The target was a NUDIX domain-containing protein from Eubacteriales, possibly a single domain of it.

Target sequence: MEPNIPSPVCRKDGVEIHAAVPKDITEAFSVIAVRENGAWLLVRHSARKTWELPGGHREPDETPLEAACRELYEETGALRFRLCACGCYSVTQGGQTSWGALFLAEAITRGPLPESEIAQVRAFAALPSALTYPTIQPVLHACAEKYLRGGALENAPLFRAPVRKGERP

Starting binder sequence: MRTLLERAREFLHFVMTREERRQLIAYARSRLRASRQGRLSEENRRSFGNLAYLYVGAYLLRTDPRDDRDDDRR

Predicted complex (target, then binder):
Amino acid sequence: MEPNIPSPVCRKDGVEIHAAVPKDITEAFSVIAVRENGAWLLVRHSARKTWELPGGHREPDETPLEAACRELYEETGALRFRLCACGCYSVTQGGQTSWGALFLAEAITRGPLPESEIAQVRAFAALPSALTYPTIQPVLHACAEKYLRGGALENAPLFRAPVRKGERP
Amino acid sequence: MRTLLERAREFLHFVMTREERRQLIAYARSRLRASRQGRLSEENRRSFGNLAYLYVGAYLLRTDPRDDRDDDRR
Repeated sequence: MEPNIPSPVCRKDGVEIHAAVPKDITEAFSVIAVRENGAWLLVRHSARKTWELPGGHREPDETPLEAACRELYEETGALRFRLCACGCYSVTQGGQTSWGALFLAEAITRGPLPESEIAQVRAFAALPSALTYPTIQPVLHACAEKYLRGGALENAPLFRAPVRKGERP
Repeated sequence: MRTLLERAREFLHFVMTREERRQLIAYARSRLRASRQGRLSEENRRSFGNLAYLYVGAYLLRTDPRDDRDDDRR
């Protein structure tokens, strides 16, 4: 039985959503639930047939927000987007806990996919059944959807993709 | 701290126009106001502020008018 802790926002199947990470933790991943024209953008890696939310590992010297902006561009081609934080999540497997940052975004414009391991970006009205992480990603998506219904994107900051000058698709 | 602020400002220049940075300031002020009004605000500040709060807060602090009252006139 766990001690009384201020509630996580959502808890299911070893995945918990929190307002903040524990002290001295920096999220290792940034995951972005991306809206475009009223649908969700999901990505498929070239070696897979399943879909997942855009995102990935934080690089050295990046903050979770910097990683989110980079991954959003790298995996969807988004060039301009609104972005807001939806807290963080933890996954506990085998006694080890990993932490990720969760974001909600609205893609305003997209260019061609840059070179990456992403074979396809596709719009879905609702999450498809063929998910790469079927235990984790429905929980993340539900959390992001709650922020969306709460109007979080209406005032969210507008960003440009962090592309180097002269970079081509 | 100062290094972090400089890095944050470079990133914002890289990903935002001047007008978008102005909108970010308005967004952060709105979040700071909400933070002062409730107890969950401290948790939201920490989650919000790892980056957005830090960047916008640092930006606001760097433009603090406290340093513009130079009384060295003759």

Every structure and outcome here reflects a computed prediction of the interface, not a laboratory measurement.

The first design combined T17D, R46Y, N50V and L51Y. Binder T17 had only grazed target R160, L51 had brushed target P64 and L65, and R46 and N50 had no stable partners. The predicted complex was about as tight as with the starting sequence, which remained the parent. D17 formed a salt bridge with target R160, Y46 and V50 reached target A85, and Y51 lay against target L65 and P157, while binder Y55 lost L65. The added contacts brought no net benefit.

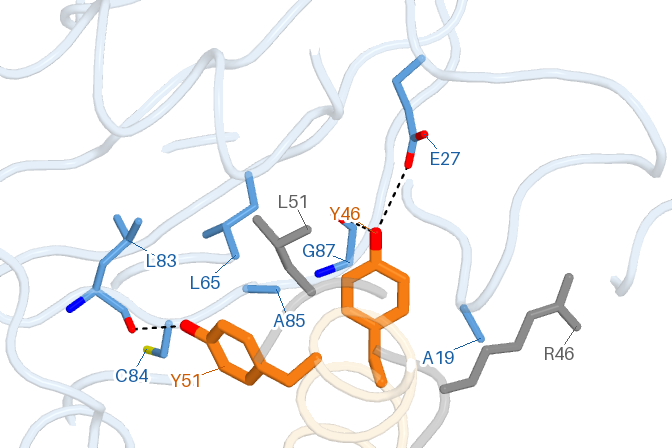
R46Y and L51Y near target A19, E27, L65 and A85, with the old binder overlaid on the new pose, old side chains in gray, new ones in orange and target residues in blue. Here and below, any dashes link polar atoms that lie close in one sampled model; a bond that most other predictions lack is treated as absent in the text.

Next came R7A, F14Y, E20K and N50E. Binder R7 had engaged target D61 and E66, F14 had rested on target P162 and V163, and E20 had paired with target R80 and R160; N50 was free. The computed verdict was a large impairment of binding. No reliable pose emerged. Removing one salt bridge and putting lysine opposite two arginines could explain this, although no substitution was isolated.

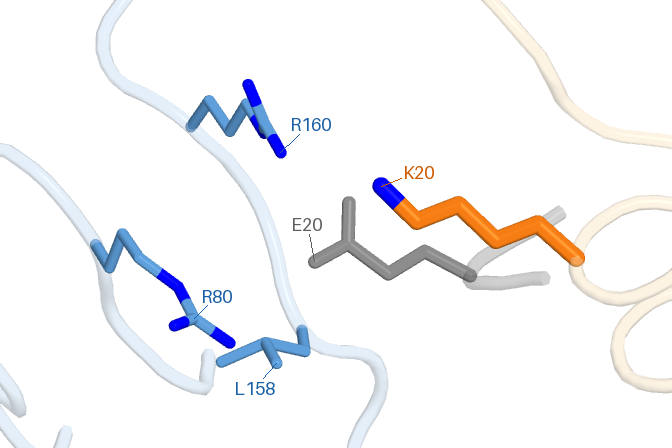
E20K beside target R80, L158 and R160, with the variant overlaid on the earlier pose.

L51F alone changed the helix 3 leucine that skimmed target P64 and L65. It was predicted to make a tighter binder and entered the parent sequence. F51 settled against target L65, L83, C84 and A85, and binder L54 replaced Y55 on L65. The ring probably filled a nonpolar patch that leucine had hardly reached.

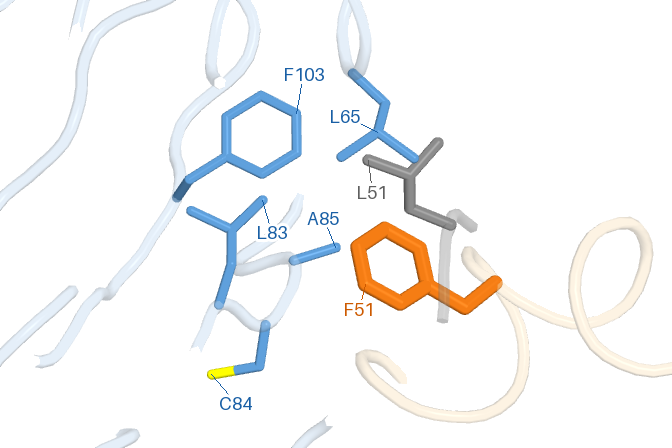
L51F among target L65, L83, C84, A85 and F103, with the old binder overlaid on the new pose.

F14Y, E43K, R46E and S47G followed together. Binder F14 had touched target P162, E43 had paired with target K146, R46 had grazed target A19 and Y147, and S47 had hydrogen-bonded to the backbone of target A85. The modelled affinity was severely compromised. The pose shifted, and although Y14 bonded to target V163, the salt bridge and serine hydrogen bond vanished and binder F51 left target L65. Lysine facing lysine, and a flexible glycine within the helix, plausibly loosened helix 3.

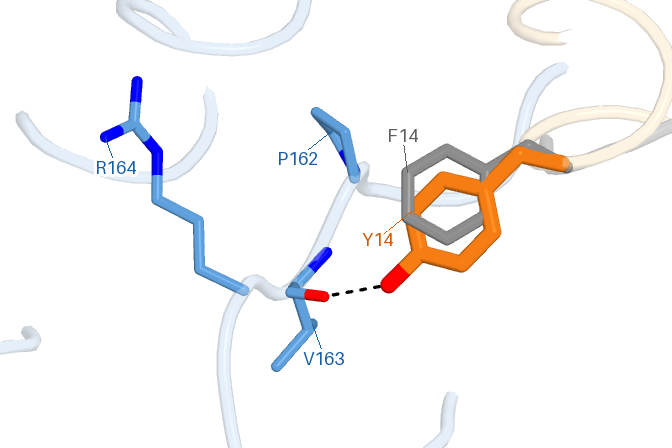
F14Y beside target P162, V163 and R164.

Another design paired L4Y with S47V. Binder L4 had no regular partner, while S47 bonded to target A85 and leaned on target Y147. The complex was predicted to be looser than with the parent sequence. Y4 reached target T63, and V47 still touched A85 and Y147, but without the hydrogen bond. The missing hydroxyl may have mattered, though L4Y could also have contributed.

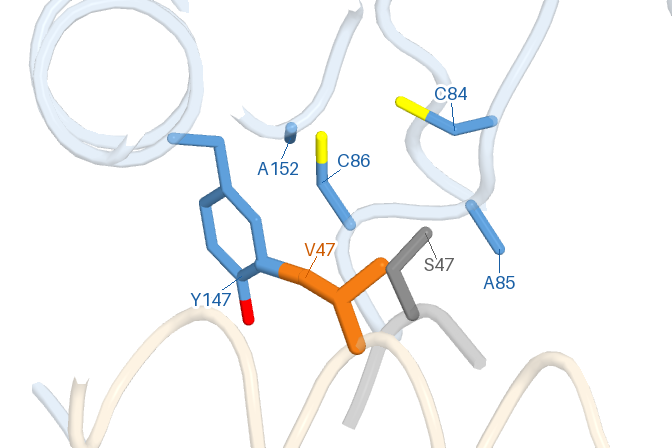
S47V near target A85, C86 and Y147.

Y27W enlarged the helix 2 tyrosine lying along target N155, A156 and P157. The prediction was for impaired binding. W27 kept N155 and P157 but lost A156, and small gains by binder F51 and Y55 did not compensate. The broader indole presumably fitted this loop less well.

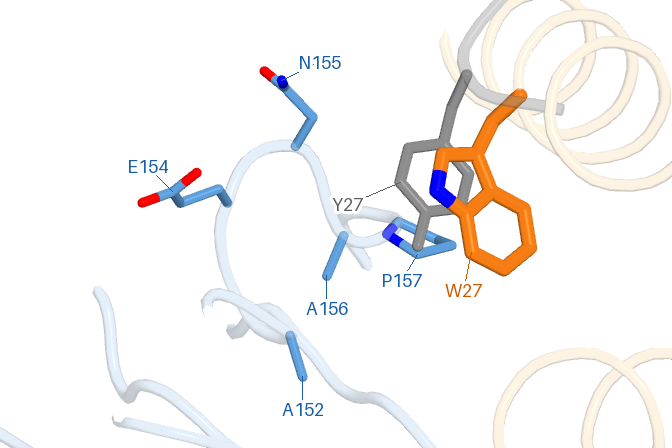
Y27W against target N155, A156 and P157.

F11Y came with R74H. Binder F11 had nestled against target L65, E66 and C69, and the terminal R74 had sat near the like charge of target R160. The pair was expected to give a looser binder. H74 made no lasting contact, and Y11 retained E66 but exchanged L65 and C69 for target P162. A hydroxyl may have been unwelcome in that largely nonpolar site.

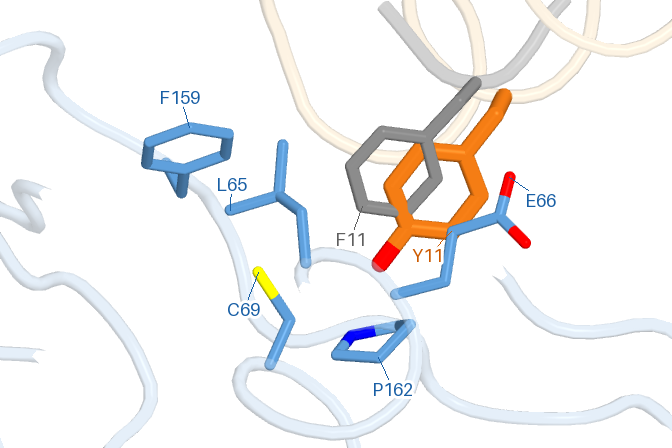
F11Y among target L65, E66, C69, F159 and P162.

V15T altered a binder valine that touched target F159 and P162 and made a backbone hydrogen bond with target R160. Computed affinity fell. T15 preserved that bond and the P162 contact but lost F159, and binder F14 left P162. In this parent, replacing a methyl with a hydroxyl apparently weakened the nonpolar packing.

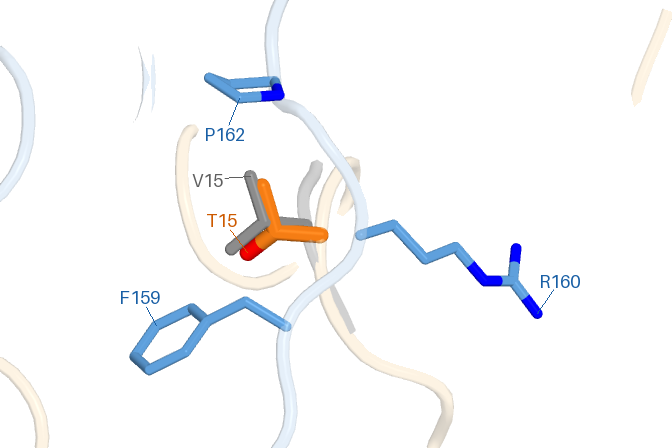
V15T beside target F159, R160 and P162.

V15T, at the same valine, was then combined with L60A, at a helix 3 leucine with no consistent target contact. The modelled complex was far looser than with the parent sequence. T15 behaved as before, and A60 stayed off the target. The contacts did not explain the extra cost of L60A; perhaps the leucine supported the binder's own fold.

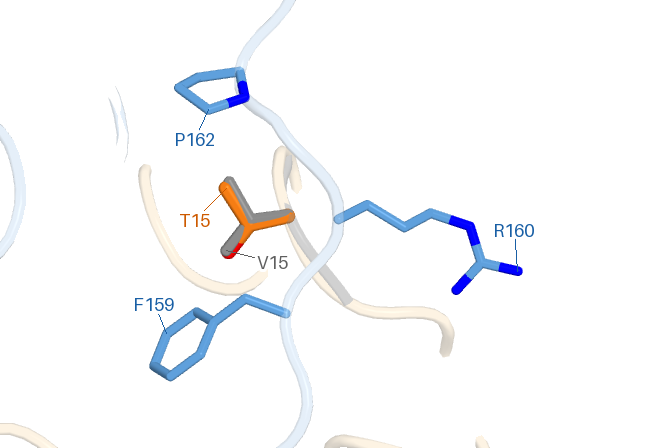
V15T, in the design with L60A, near target F159, R160 and P162.

The next design carried F14R, E20D, R46Y and F51M. Binder F14 had touched target P162, E20 had paired with target R80, R46 had skimmed target A19 and Y147, and F51 had covered target L65 and L83 to A85. The computed verdict was improvement, and all four were carried forward. R14 hydrogen-bonded to the backbone of target R160 and V163, D20 kept the salt bridge, and M51 met target C84, P157 and F159. Y46 lay against target A19, C86, G87 and Y147, bonding to the A19 and G87 backbones. The gain may have been shared; R46Y had also appeared in the first design without net benefit.

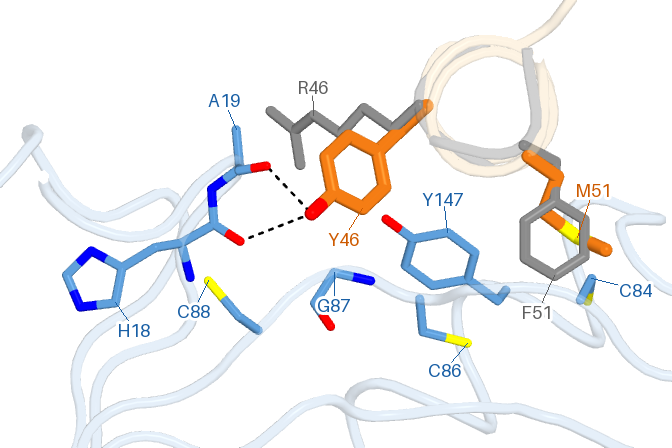
R46Y and F51M near target A19, C84, C86, G87 and Y147.

S47I replaced the binder serine still bonded to the backbone of target A85. It was predicted to make a looser binder. I47 touched target Y147 but could not supply that bond, and binder R14 lost its bonds to target V163. With the glycine and valine designs, this suggested a preference for a small polar side chain here.

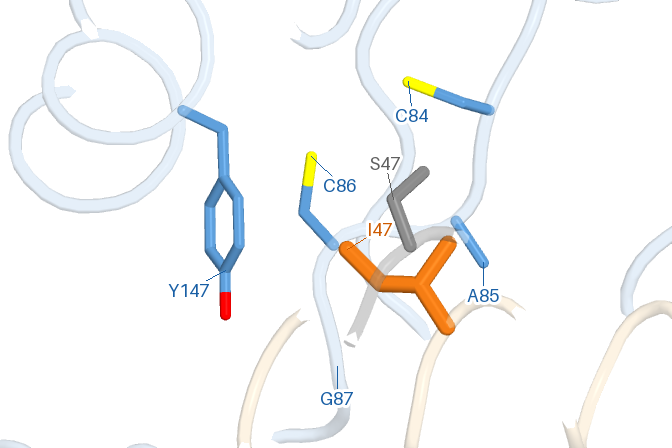
S47I near target A85, C86 and Y147.

F11R and M51W were introduced together. Binder F11 had contacted target L65, E66, C69 and F159, and M51 had contacted target C84, P157 and F159. Predicted affinity was compromised. R11 formed salt bridges with target D61 and E66 but abandoned the nonpolar residues, W51 found no stable partner, and binder E43 lost target K146. The new charge pairs apparently could not repay the lost packing.

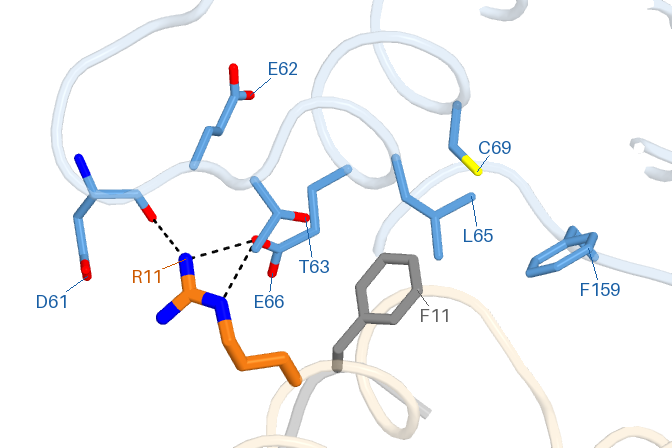
F11R among target D61, L65, E66, C69 and F159.

V15T returned alongside N50I. Binder V15 still touched target F159 and P162, and N50 now rested on target A85. The complex was predicted to be tighter, and both joined the parent sequence. The pose shifted: I50 met target P64 and F103, binder Y46 bonded to target E27, and binder R14 lost its backbone bonds. T15 again lacked F159. Since V15T had hurt an earlier parent, isoleucine's nonpolar contacts were the likelier cause, but N50I was never tested alone.

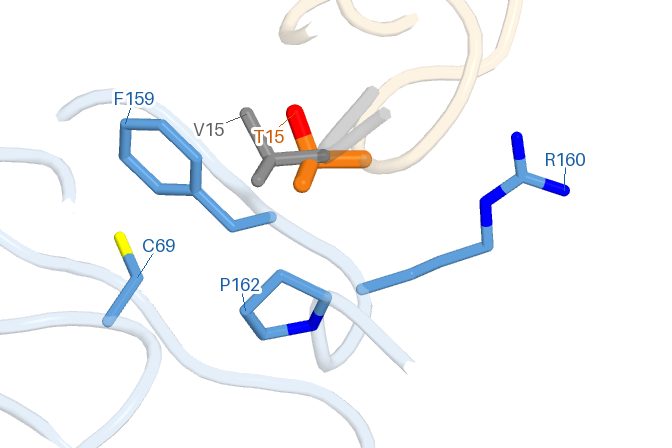
V15T near target C69, F159, R160 and P162.

L24I changed the helix 2 leucine resting on target P157. The prediction was a large impairment of binding. I24 still touched P157, but binder I50, M51 and Y53 lost target F103, L65 and T63, respectively. Branching closer to the backbone may have disturbed the packing between the binder's helices.

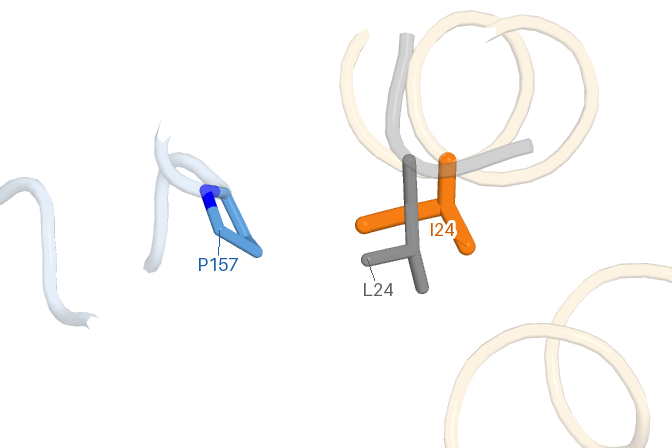
L24I against target P157.

E42D shortened a binder glutamate that only brushed target A19. It was predicted to leave the binder neither tighter nor looser, and was not retained. D42 grazed A19 in the same way, consistent with a peripheral position.

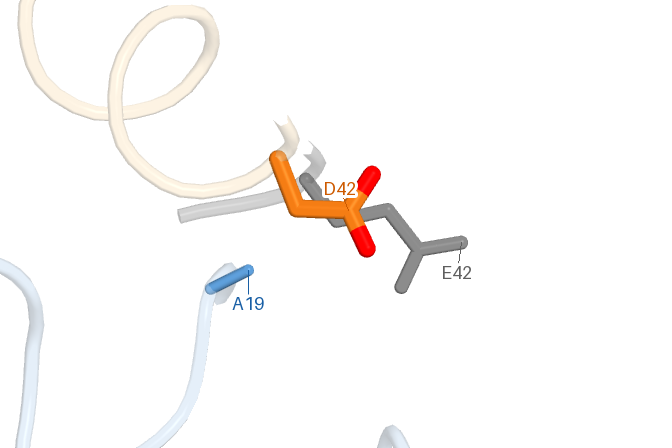
E42D beside target A19.

The best design carried F14R, V15T, E20D, R46Y, N50I and L51M. It had a confidently modelled interface and was predicted to bind far better than the start.

Final sequence: MRTLLERAREFLHRTMTREDRRQLIAYARSRLRASRQGRLSEENRYSFGIMAYLYVGAYLLRTDPRDDRDDDRR

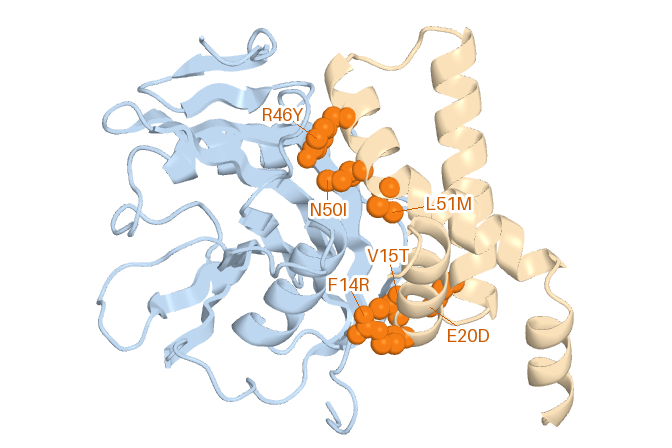
The final complex, with the target in pale blue, the binder in pale orange and side chains differing from the start as orange spheres.

The predictions favored a nonpolar core, with binder F11 on target L65, C69 and F159, isoleucine at binder 50 on target P64 and F103, and methionine or phenylalanine at binder 51 near target L65. Binder L24 and Y27 suited the loop around target P157, tyrosine at 46 lay by target A19, E27 and G87, and the backbone at 15 bonded to target R160. Around these, the favored designs kept complementary charges: binder R7 against target E66, an acid at 20 against target R80, and E43 against target K146. They also kept serine at 47 and leucine at 60. The predictions argued against isoleucine at binder 24 or 47 and tryptophan at 27 and, less certainly because other substitutions came with them, against reversed charges, polar groups at 11, tyrosine at 14 and tryptophan at 51.